Scientist: The target is the Ras-binding domain of human phosphatidylinositol 4-phosphate 3-kinase C2 domain-containing subunit beta, and the binder is a nanobody.

Target sequence: EVNLKVTVLCDRLQEALTFTCNCSSTVDLLIYQTLCYTHDDLRNVDVGDFVLKPCGLEEFLQNKHALGSHEYIQYCRKFDIDIRLQLME

Starting nanobody: EVQLVESGGGLVQPGGSLRLSCAASGFTFSDDFMSWVRQAPGKGLEWVATIQPDPSIKDYVDSVKGRFTISRDNAKKSLYLQMNSLRAEDTAVYYCAKLDFSDDYKHYRGQGTLVTVSS

Here is the predicted structure of the unmutated complex.
């Protein structure tokens, strides 16, 4: 299965954003997609200043790595658990 | 100098179709992630779709999945968005965008092309 349903939580927004992502897409692409909603103009925003953290874990996804390469993502897929990530600066 | 020029916008009825084009210059088009983003009148920016250098890898916002198709022609340095089954909520200025994922995450976009979906 190539596609992942991913929910991203932003403290500065009061709503979660849900994306359907290719498992080969990198974490920094998902950060970019999220920042489109939180910022009106990305020309002065550095994607590299942000990370995604699995909700309930004390670890971060690696920005340059594919979503599907992460153990948390693989676990969620295996056990049919919703993928929930927190956007952090 | 990076330049992105969008075209193909216009007025269309609900259920109709449009094809947007983006002409790119000033960078190695075939190496970059390319995106369409849009902004409805008086609203914030919304990500629509991204296509990777491997053009078989495409991602879409859920509201357009199954209706829109992003594609690229590396020889012509062009990005496309085929929009079918258009709805009033698709009314927006559509921007062709690139993000440099290799080093500094610089974001570039064109001037946009207006799509109006109205009866």
């Amino acid at each position: 299965e190539v596609n992942l349903k991913v929910t991203v939580l932003c403290d500065r927004l009061q709503e979660a954003l849900t994306f359907t992502c290719n498992c080969s897409s990198t974490v920094d692409l998902l950060i970019y997609q999220t920042l489109c909603y939180t910022h009106d103009d990305l020309r002065n925003v550095d994607v590299g200043d942000f990370v995604l953290k699995p909700c309930g874990l004390e670890e971060f996804l690696q920005n340059k790595h594919a979503l599907g390469s992460h153990e948390y993502i693989q676990y969620c897929r295996k056990f049919d658990i919703d993928i929930r990530l927190q956007l952090m600066e | 100098e990076v330049q992105l020029v969008e075209s193909g916008g216009g007025l269309v009825q609900p259920g109709g179709s449009l094809r947007l084009s983006c002409a790119a210059s000033g960078f190695t088009f075939s190496d970059d992630f390319m995106s369409w983003v849009r902004q409805a009148p008086g609203k914030g920016l919304e990500w629509v779709a991204t296509i990777q250098p491997d053009p078989s890898i495409k991602d879409y916002v859920d509201s357009v999945k199954g209706r829109f198709t992003i594609s690229r022609d590396n020889a012509k340095k062009s990005l496309y968005l085929q929009m079918n089954s258009l709805r009033a909520e698709d009314t927006a200025v559509y921007y062709c965008a690139k993000l440099d994922f290799s080093d500094d995450y610089k974001h570039y976009r064109g001037q946009g092309t207006l799509v109006t979906v109205s009866s």

Where do they meet?

Colleague: The site centres on the target's helical Asp28, Leu29, Tyr32, Gln33 and Cys36, flanked by Leu42, Arg43, Asp46, Val47 and Lys64. The nanobody uses framework residues, including Trp47, and all three binding loops, CDR1 to CDR3. Numbering is sequential, not an antibody scheme, and mutations are always in the binder. All structures and outcomes here are computed predictions, plausible but untested by experiment.

Scientist: What do p.Phe101Leu and p.His107Phe do in CDR3?

Colleague: Together they are predicted to be neutral, so the starting design remains the current lead. Leucine keeps the backbone hydrogen bond to target Lys64 but loses the ring's packing against Asp28 and Leu29. Phenylalanine at 107 meets target Tyr32 and Leu42, as histidine does.

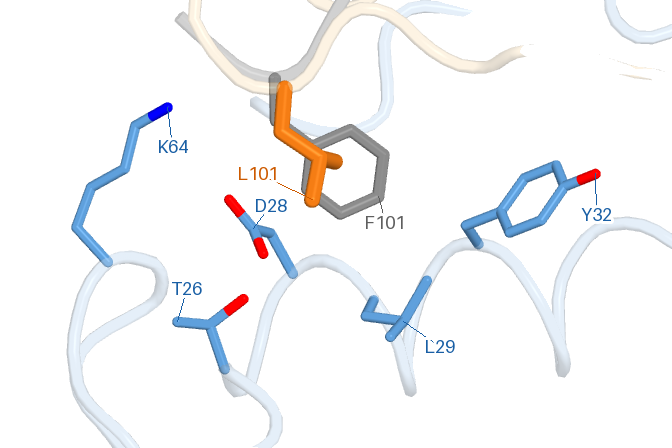
The p.Phe101Leu site, with the old side chain gray, the new one orange, and target residues including Asp28, Leu29 and Lys64 blue. Throughout, dashed lines are the polar contacts of just the one model drawn; a bond that most other predictions lack is treated as absent in the text.

Scientist: And p.Lys106Phe with p.His107Trp?

Colleague: This variant is predicted to bind more tightly and becomes the current lead. Tryptophan retains the contacts with target Tyr32 and Leu42, reaches Arg43 and hydrogen-bonds to Tyr32. Its broad ring and NH donor seem suited to that patch. Neither residue at 106 makes steady contact, though a contribution cannot be excluded.

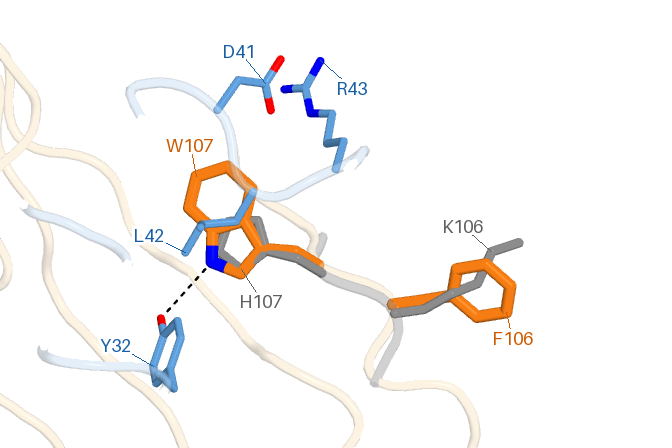
Mutations p.Lys106Phe and p.His107Trp with target Tyr32, Leu42 and Arg43.

Scientist: What about p.Phe106Lys with p.Trp107Tyr?

Colleague: That is expected to be a weaker binder than the current lead, and is dropped. Tyrosine still lies against target Tyr32, Leu42 and Arg43 but lacks the hydrogen bond, perhaps because its donor sits elsewhere on the ring. Binder Leu45 also loses target Cys36.

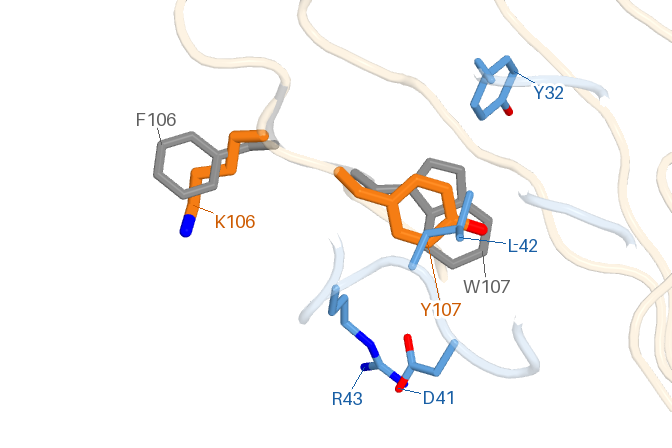
Mutations p.Phe106Lys and p.Trp107Tyr with target Tyr32, Leu42 and Arg43.

Scientist: How do p.Leu99Ile and p.Tyr105Arg fare, also in CDR3?

Colleague: They are predicted to boost binding, and both carry forward. Their own contacts hardly explain it: isoleucine keeps target Tyr32 but loses Val47, while arginine gives up hydrogen bonds to target Asp28 and Lys64 to sit against the like-charged Arg43. The benefit may come from repacking, since binder Trp47 and Phe106 now reach target Tyr32, and binder Phe101 reaches target Val47.

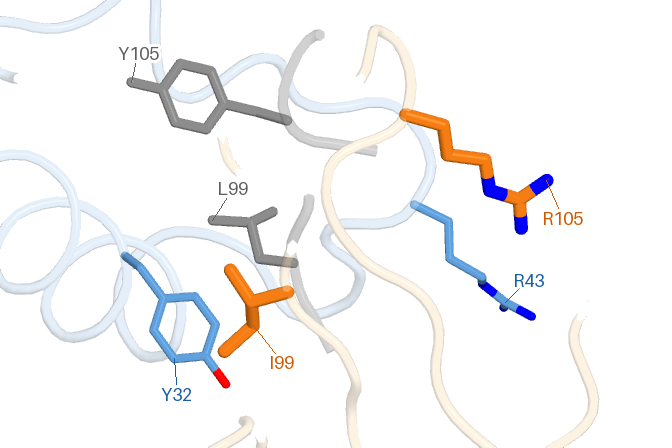
Mutations p.Leu99Ile and p.Tyr105Arg with target Tyr32 and Arg43, the old binder laid onto the new pose.

Scientist: What happens with p.Phe101His and p.Arg105Glu?

Colleague: The variant is predicted to bind far more weakly. Histidine hydrogen-bonds to target Asp28 and Lys64, but phenylalanine's packing across Asp28, Leu29, Tyr32 and Val47 disappears. Glutamate leaves target Arg43 for a salt bridge with Lys64, close to the acidic Asp28 and Asp46. Lost packing and charge repulsion probably outweigh the new bonds.

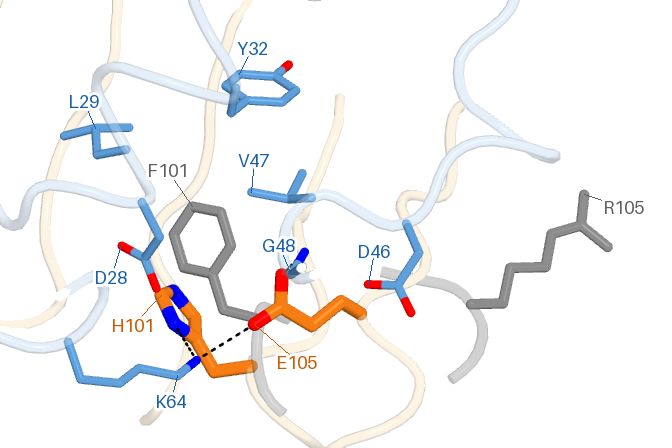
Mutations p.Phe101His and p.Arg105Glu with target Asp28, Tyr32, Asp46 and Lys64.

Scientist: Suppose p.Thr50Val in CDR2 accompanies p.Trp107Leu?

Colleague: That is predicted to be strongly deleterious. In the current lead, Thr50 touches target Leu29, and binder Trp107 hydrogen-bonds to target Tyr32, which a leucine side chain cannot do. The variant has no reliably placed complex, so its contacts are unknown and neither mutation can be singled out.

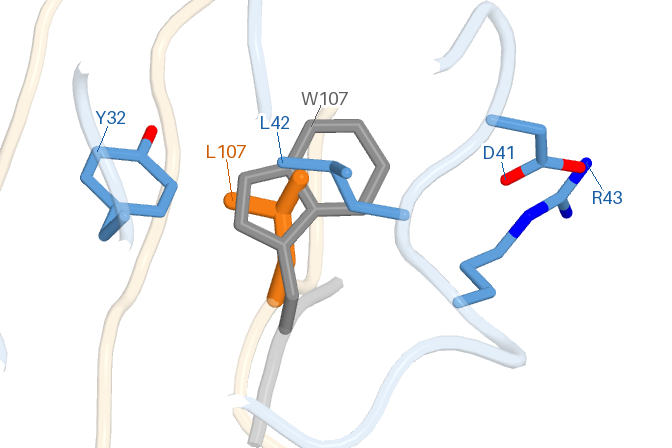
The p.Trp107Leu site with target Tyr32, Leu42 and Arg43.

Scientist: And p.Phe101Lys with p.Arg105Glu?

Colleague: They are predicted to diminish binding sharply. Lysine only grazes target Lys64, giving up the aromatic packing. Glutamate again pairs with target Lys64 beside the like-charged Asp28, and it forms backbone hydrogen bonds with Asp46 and Val47. Once more, polar contacts seem a poor substitute for the ring.

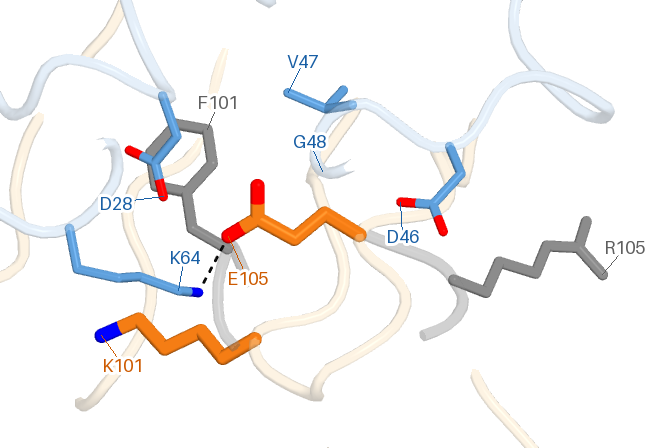
Mutations p.Phe101Lys and p.Arg105Glu with target Asp28, Asp46, Val47 and Lys64, the old binder laid onto the new pose.

Scientist: What if p.Ile99Leu and p.Trp107His restore two starting residues?

Colleague: A much weaker binder is expected. Both positions still contact target Tyr32, and histidine even keeps the hydrogen bond, but it no longer reaches Arg43. Binder Ser35 also loses target Tyr32. This suggests that the bond from 107 is insufficient without the surrounding fit.

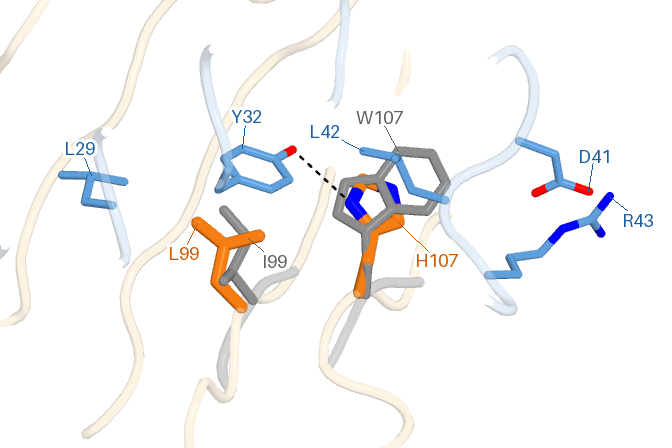
Mutations p.Ile99Leu and p.Trp107His with target Tyr32, Leu42 and Arg43.

Scientist: What about p.Arg105Tyr with p.Phe106Lys?

Colleague: Predicted binding is about the same, so the current lead stands. Lysine abandons phenylalanine's contacts with target Tyr32, Leu42, Val45 and Val47. Tyrosine leaves target Arg43, recovers hydrogen bonds to Asp28 and Lys64, and rests against Val47. The loop may work comparably with an aromatic residue engaged at either position.

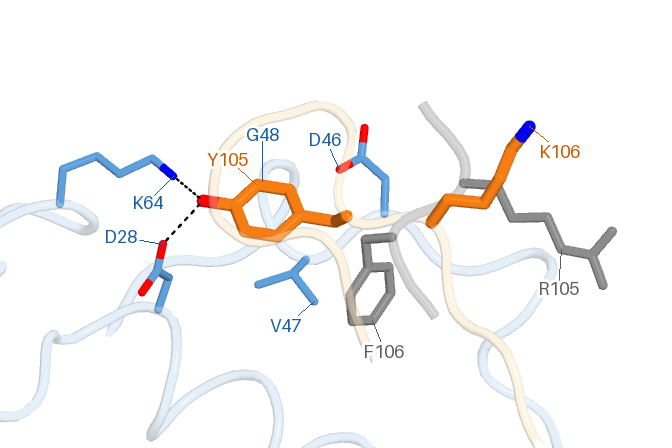
Mutations p.Arg105Tyr and p.Phe106Lys with target Asp28, Val47 and Lys64, the old binder laid onto the new pose.

Scientist: How about p.Phe33Tyr in CDR1 and p.Asp104Thr in CDR3?

Colleague: The pair is predicted to be slightly beneficial and joins the current lead. Tyrosine preserves the ring contact with target Leu29. Threonine settles against target Asp46, whereas aspartate has no steady partner. Removing a negative charge near that acidic residue may help, although the two mutations are not separated.

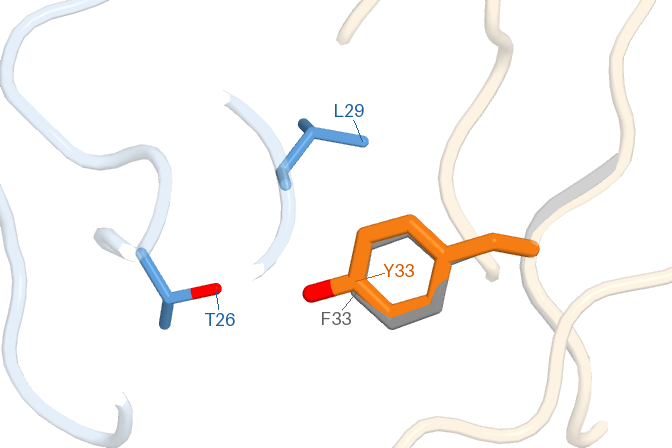
The p.Phe33Tyr site with target Thr26 and Leu29.

Scientist: What do p.Ser56Gly in CDR2 and p.Ser102Asp in CDR3 do?

Colleague: They are predicted to leave binding about unchanged, and neither is kept. Position 56 has no steady contact either way. Aspartate turns serine's glancing contact with target Lys64 into a salt bridge, whose attraction may be offset by the cost of shedding water.

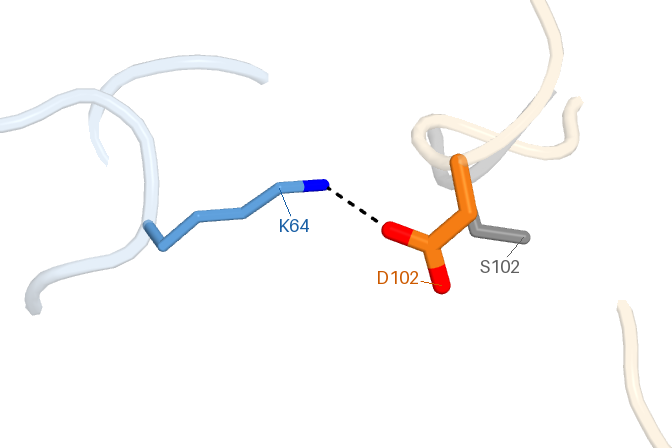
The p.Ser102Asp site with target Lys64.

Scientist: What comes of p.Ile99Val and p.Phe101Ala in CDR3?

Colleague: This variant is predicted to bind much more weakly and is set aside. Valine still touches target Tyr32, but alanine merely brushes Lys64, losing the backbone hydrogen bond and all of phenylalanine's packing. Binder Ser35 also lets go of target Tyr32. Shrinking both side chains probably leaves too little nonpolar surface to cover the target's helix.

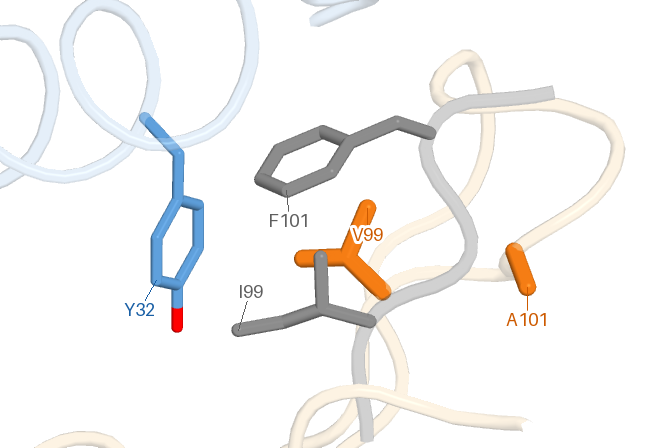
Mutations p.Ile99Val and p.Phe101Ala with target Tyr32, the old binder laid onto the new pose.

Scientist: And p.Ser102Asp paired with p.Lys58Ile in CDR2?

Colleague: The pairing is predicted to be neutral, leaving the current lead in place. Neither residue at 58 engages the target steadily. Aspartate's bridge to target Lys64 reappears, so in both pairings it brings no evident gain.

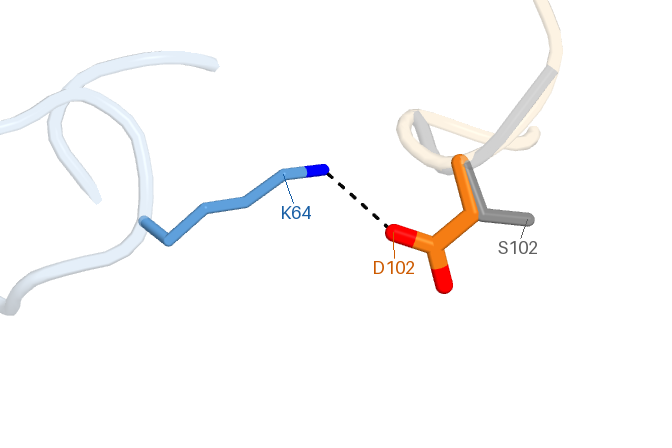
Mutation p.Ser102Asp beside target Lys64.

Scientist: How does the current lead respond to p.Phe101Leu and p.Trp107Phe?

Colleague: They are predicted to diminish binding, so neither carries forward. Leucine holds on to target Asp28, Leu29 and Tyr32 but loses Val47 and the backbone bond to Lys64. Phenylalanine at 107 keeps target Tyr32 and Leu42, without the hydrogen bond or the reach to Arg43. The same two residues are predicted to be neutral in the starting design, perhaps because there they displace histidine rather than tryptophan, along with a less engaged Phe101.

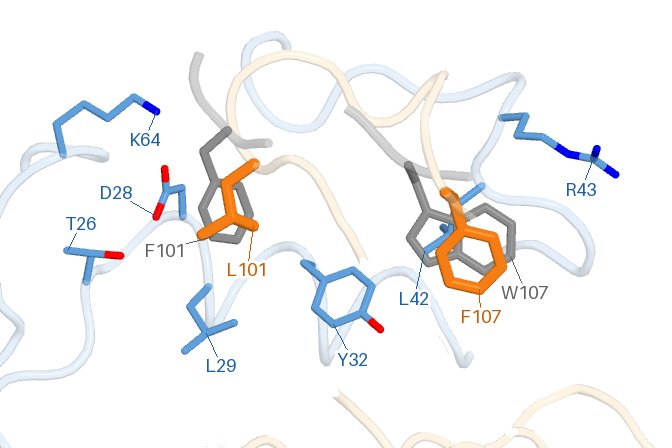
Mutations p.Phe101Leu and p.Trp107Phe with target Leu29, Tyr32, Leu42, Arg43 and Lys64.

Scientist: What about p.Thr50Tyr in CDR2 with p.Ser102Gln in CDR3?

Colleague: That is expected to be a far weaker binder. The original threonine lies against target Leu29, and the serine only skims target Lys64. Tyrosine may be too bulky for the space at 50, but the variant's placement on the target is too uncertain for contacts to explain the result.

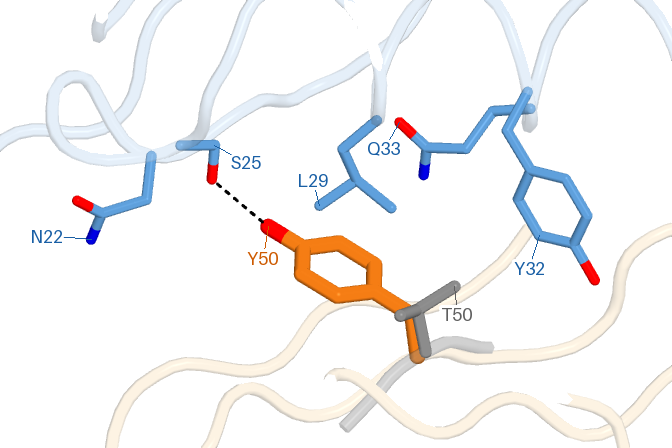
The p.Thr50Tyr site with target Leu29, Tyr32 and Gln33.

Scientist: And p.Gln52Asp in CDR2 with p.Thr104Tyr in CDR3?

Colleague: Together they are predicted to be deleterious, and the current lead stays. The shorter aspartate loses glutamine's hydrogen bond to target Ser25. Tyrosine keeps target Asp46, spreads over Asp28, Val47, Gly48 and Lys64, and hydrogen-bonds to Asp28. However, binder Tyr33 loses target Leu29, and binder Trp47 loses target Tyr32, so the gains at the edge may come at the expense of the centre.

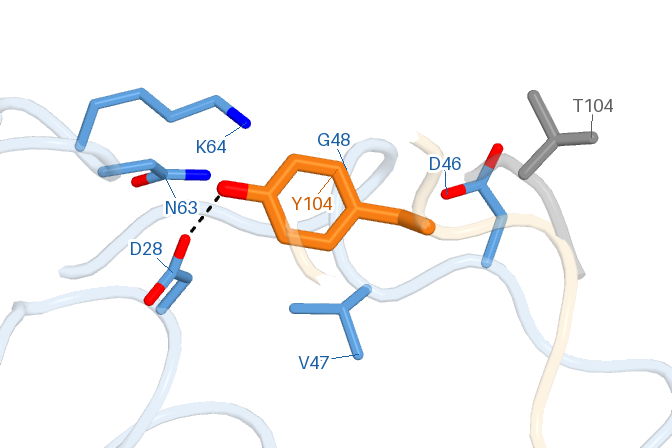
The p.Thr104Tyr site with target Asp28, Asp46, Val47 and Lys64.

Scientist: What do p.Ser35Val in CDR1 and p.Thr104Arg do?

Colleague: The variant is predicted to bind more weakly and is not kept. Valine has no hydroxyl to continue serine's hydrogen bond to target Tyr32, and it loses the packing there too. Arginine turns threonine's contact with target Asp46 into a salt bridge, touches Val47 and makes a backbone hydrogen bond to Tyr32. These additions apparently fail to cover the losses, which include binder Phe101's contact with target Val47.

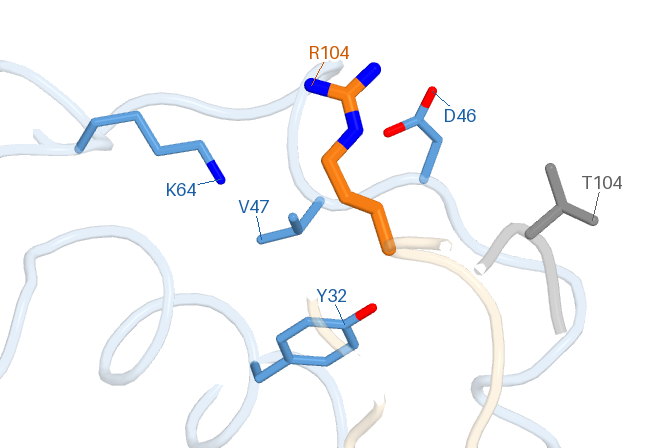
The p.Thr104Arg site with target Tyr32, Asp46 and Val47, the old binder laid onto the new pose.

Scientist: Which design comes out best overall?

Colleague: It is the current lead, carrying p.Phe33Tyr, p.Leu99Ile, p.Asp104Thr, p.Tyr105Arg, p.Lys106Phe and p.His107Trp. It is predicted to bind far more tightly than the starting nanobody, and its interface is modelled with confidence.

Final nanobody: EVQLVESGGGLVQPGGSLRLSCAASGFTFSDDYMSWVRQAPGKGLEWVATIQPDPSIKDYVDSVKGRFTISRDNAKKSLYLQMNSLRAEDTAVYYCAKIDFSDTRFWYRGQGTLVTVSS

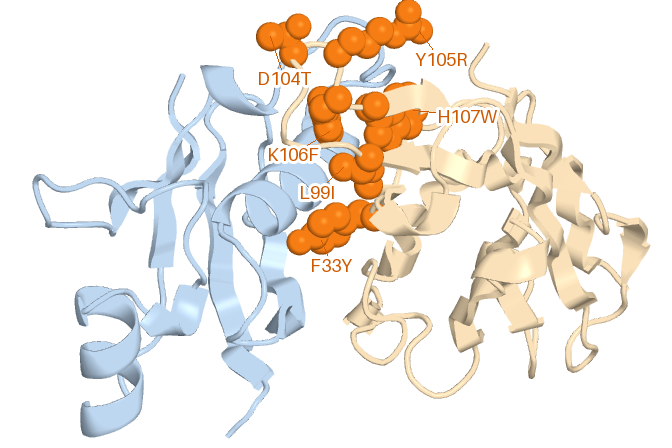
The whole final complex, with the target pale blue, the binder pale orange, and the side chains that differ from the start as orange spheres.

Scientist: So what does this target want from a binder?

Colleague: The predictions favor surrounding target Tyr32 with aromatic and other nonpolar side chains, here the binder's Trp47, Ile99, Phe101, Phe106 and Trp107. Tryptophan seems to suit 107 because it combines a hydrogen bond to target Tyr32 with packing out to Leu42 and Arg43. Phenylalanine at 101 spans target Leu29 to Val47. The ring at 106 looks more negotiable, provided tyrosine occupies 105.

Around that core, the favored design keeps a small hydrogen-bonding serine at 35, a compact threonine at 50, a ring at 33 against target Leu29, and glutamine at 52 reaching target Ser25. A small, uncharged residue sits at 104 beside target Asp46. Binder framework residues 45 to 47 cover target Cys36 and Tyr37, though no variant tests them.

The predictions argue against small or polar residues at 101, smaller replacements for Trp107, glutamate at 105 near target Asp28, and valine or tyrosine at 50, although each warning rests on paired mutations. They also give little reason to chase salt bridges: no variant that adds one to target Lys64 or Asp46 is predicted to bind more tightly, and those that also give up packing around Tyr32 are expected to be weaker binders.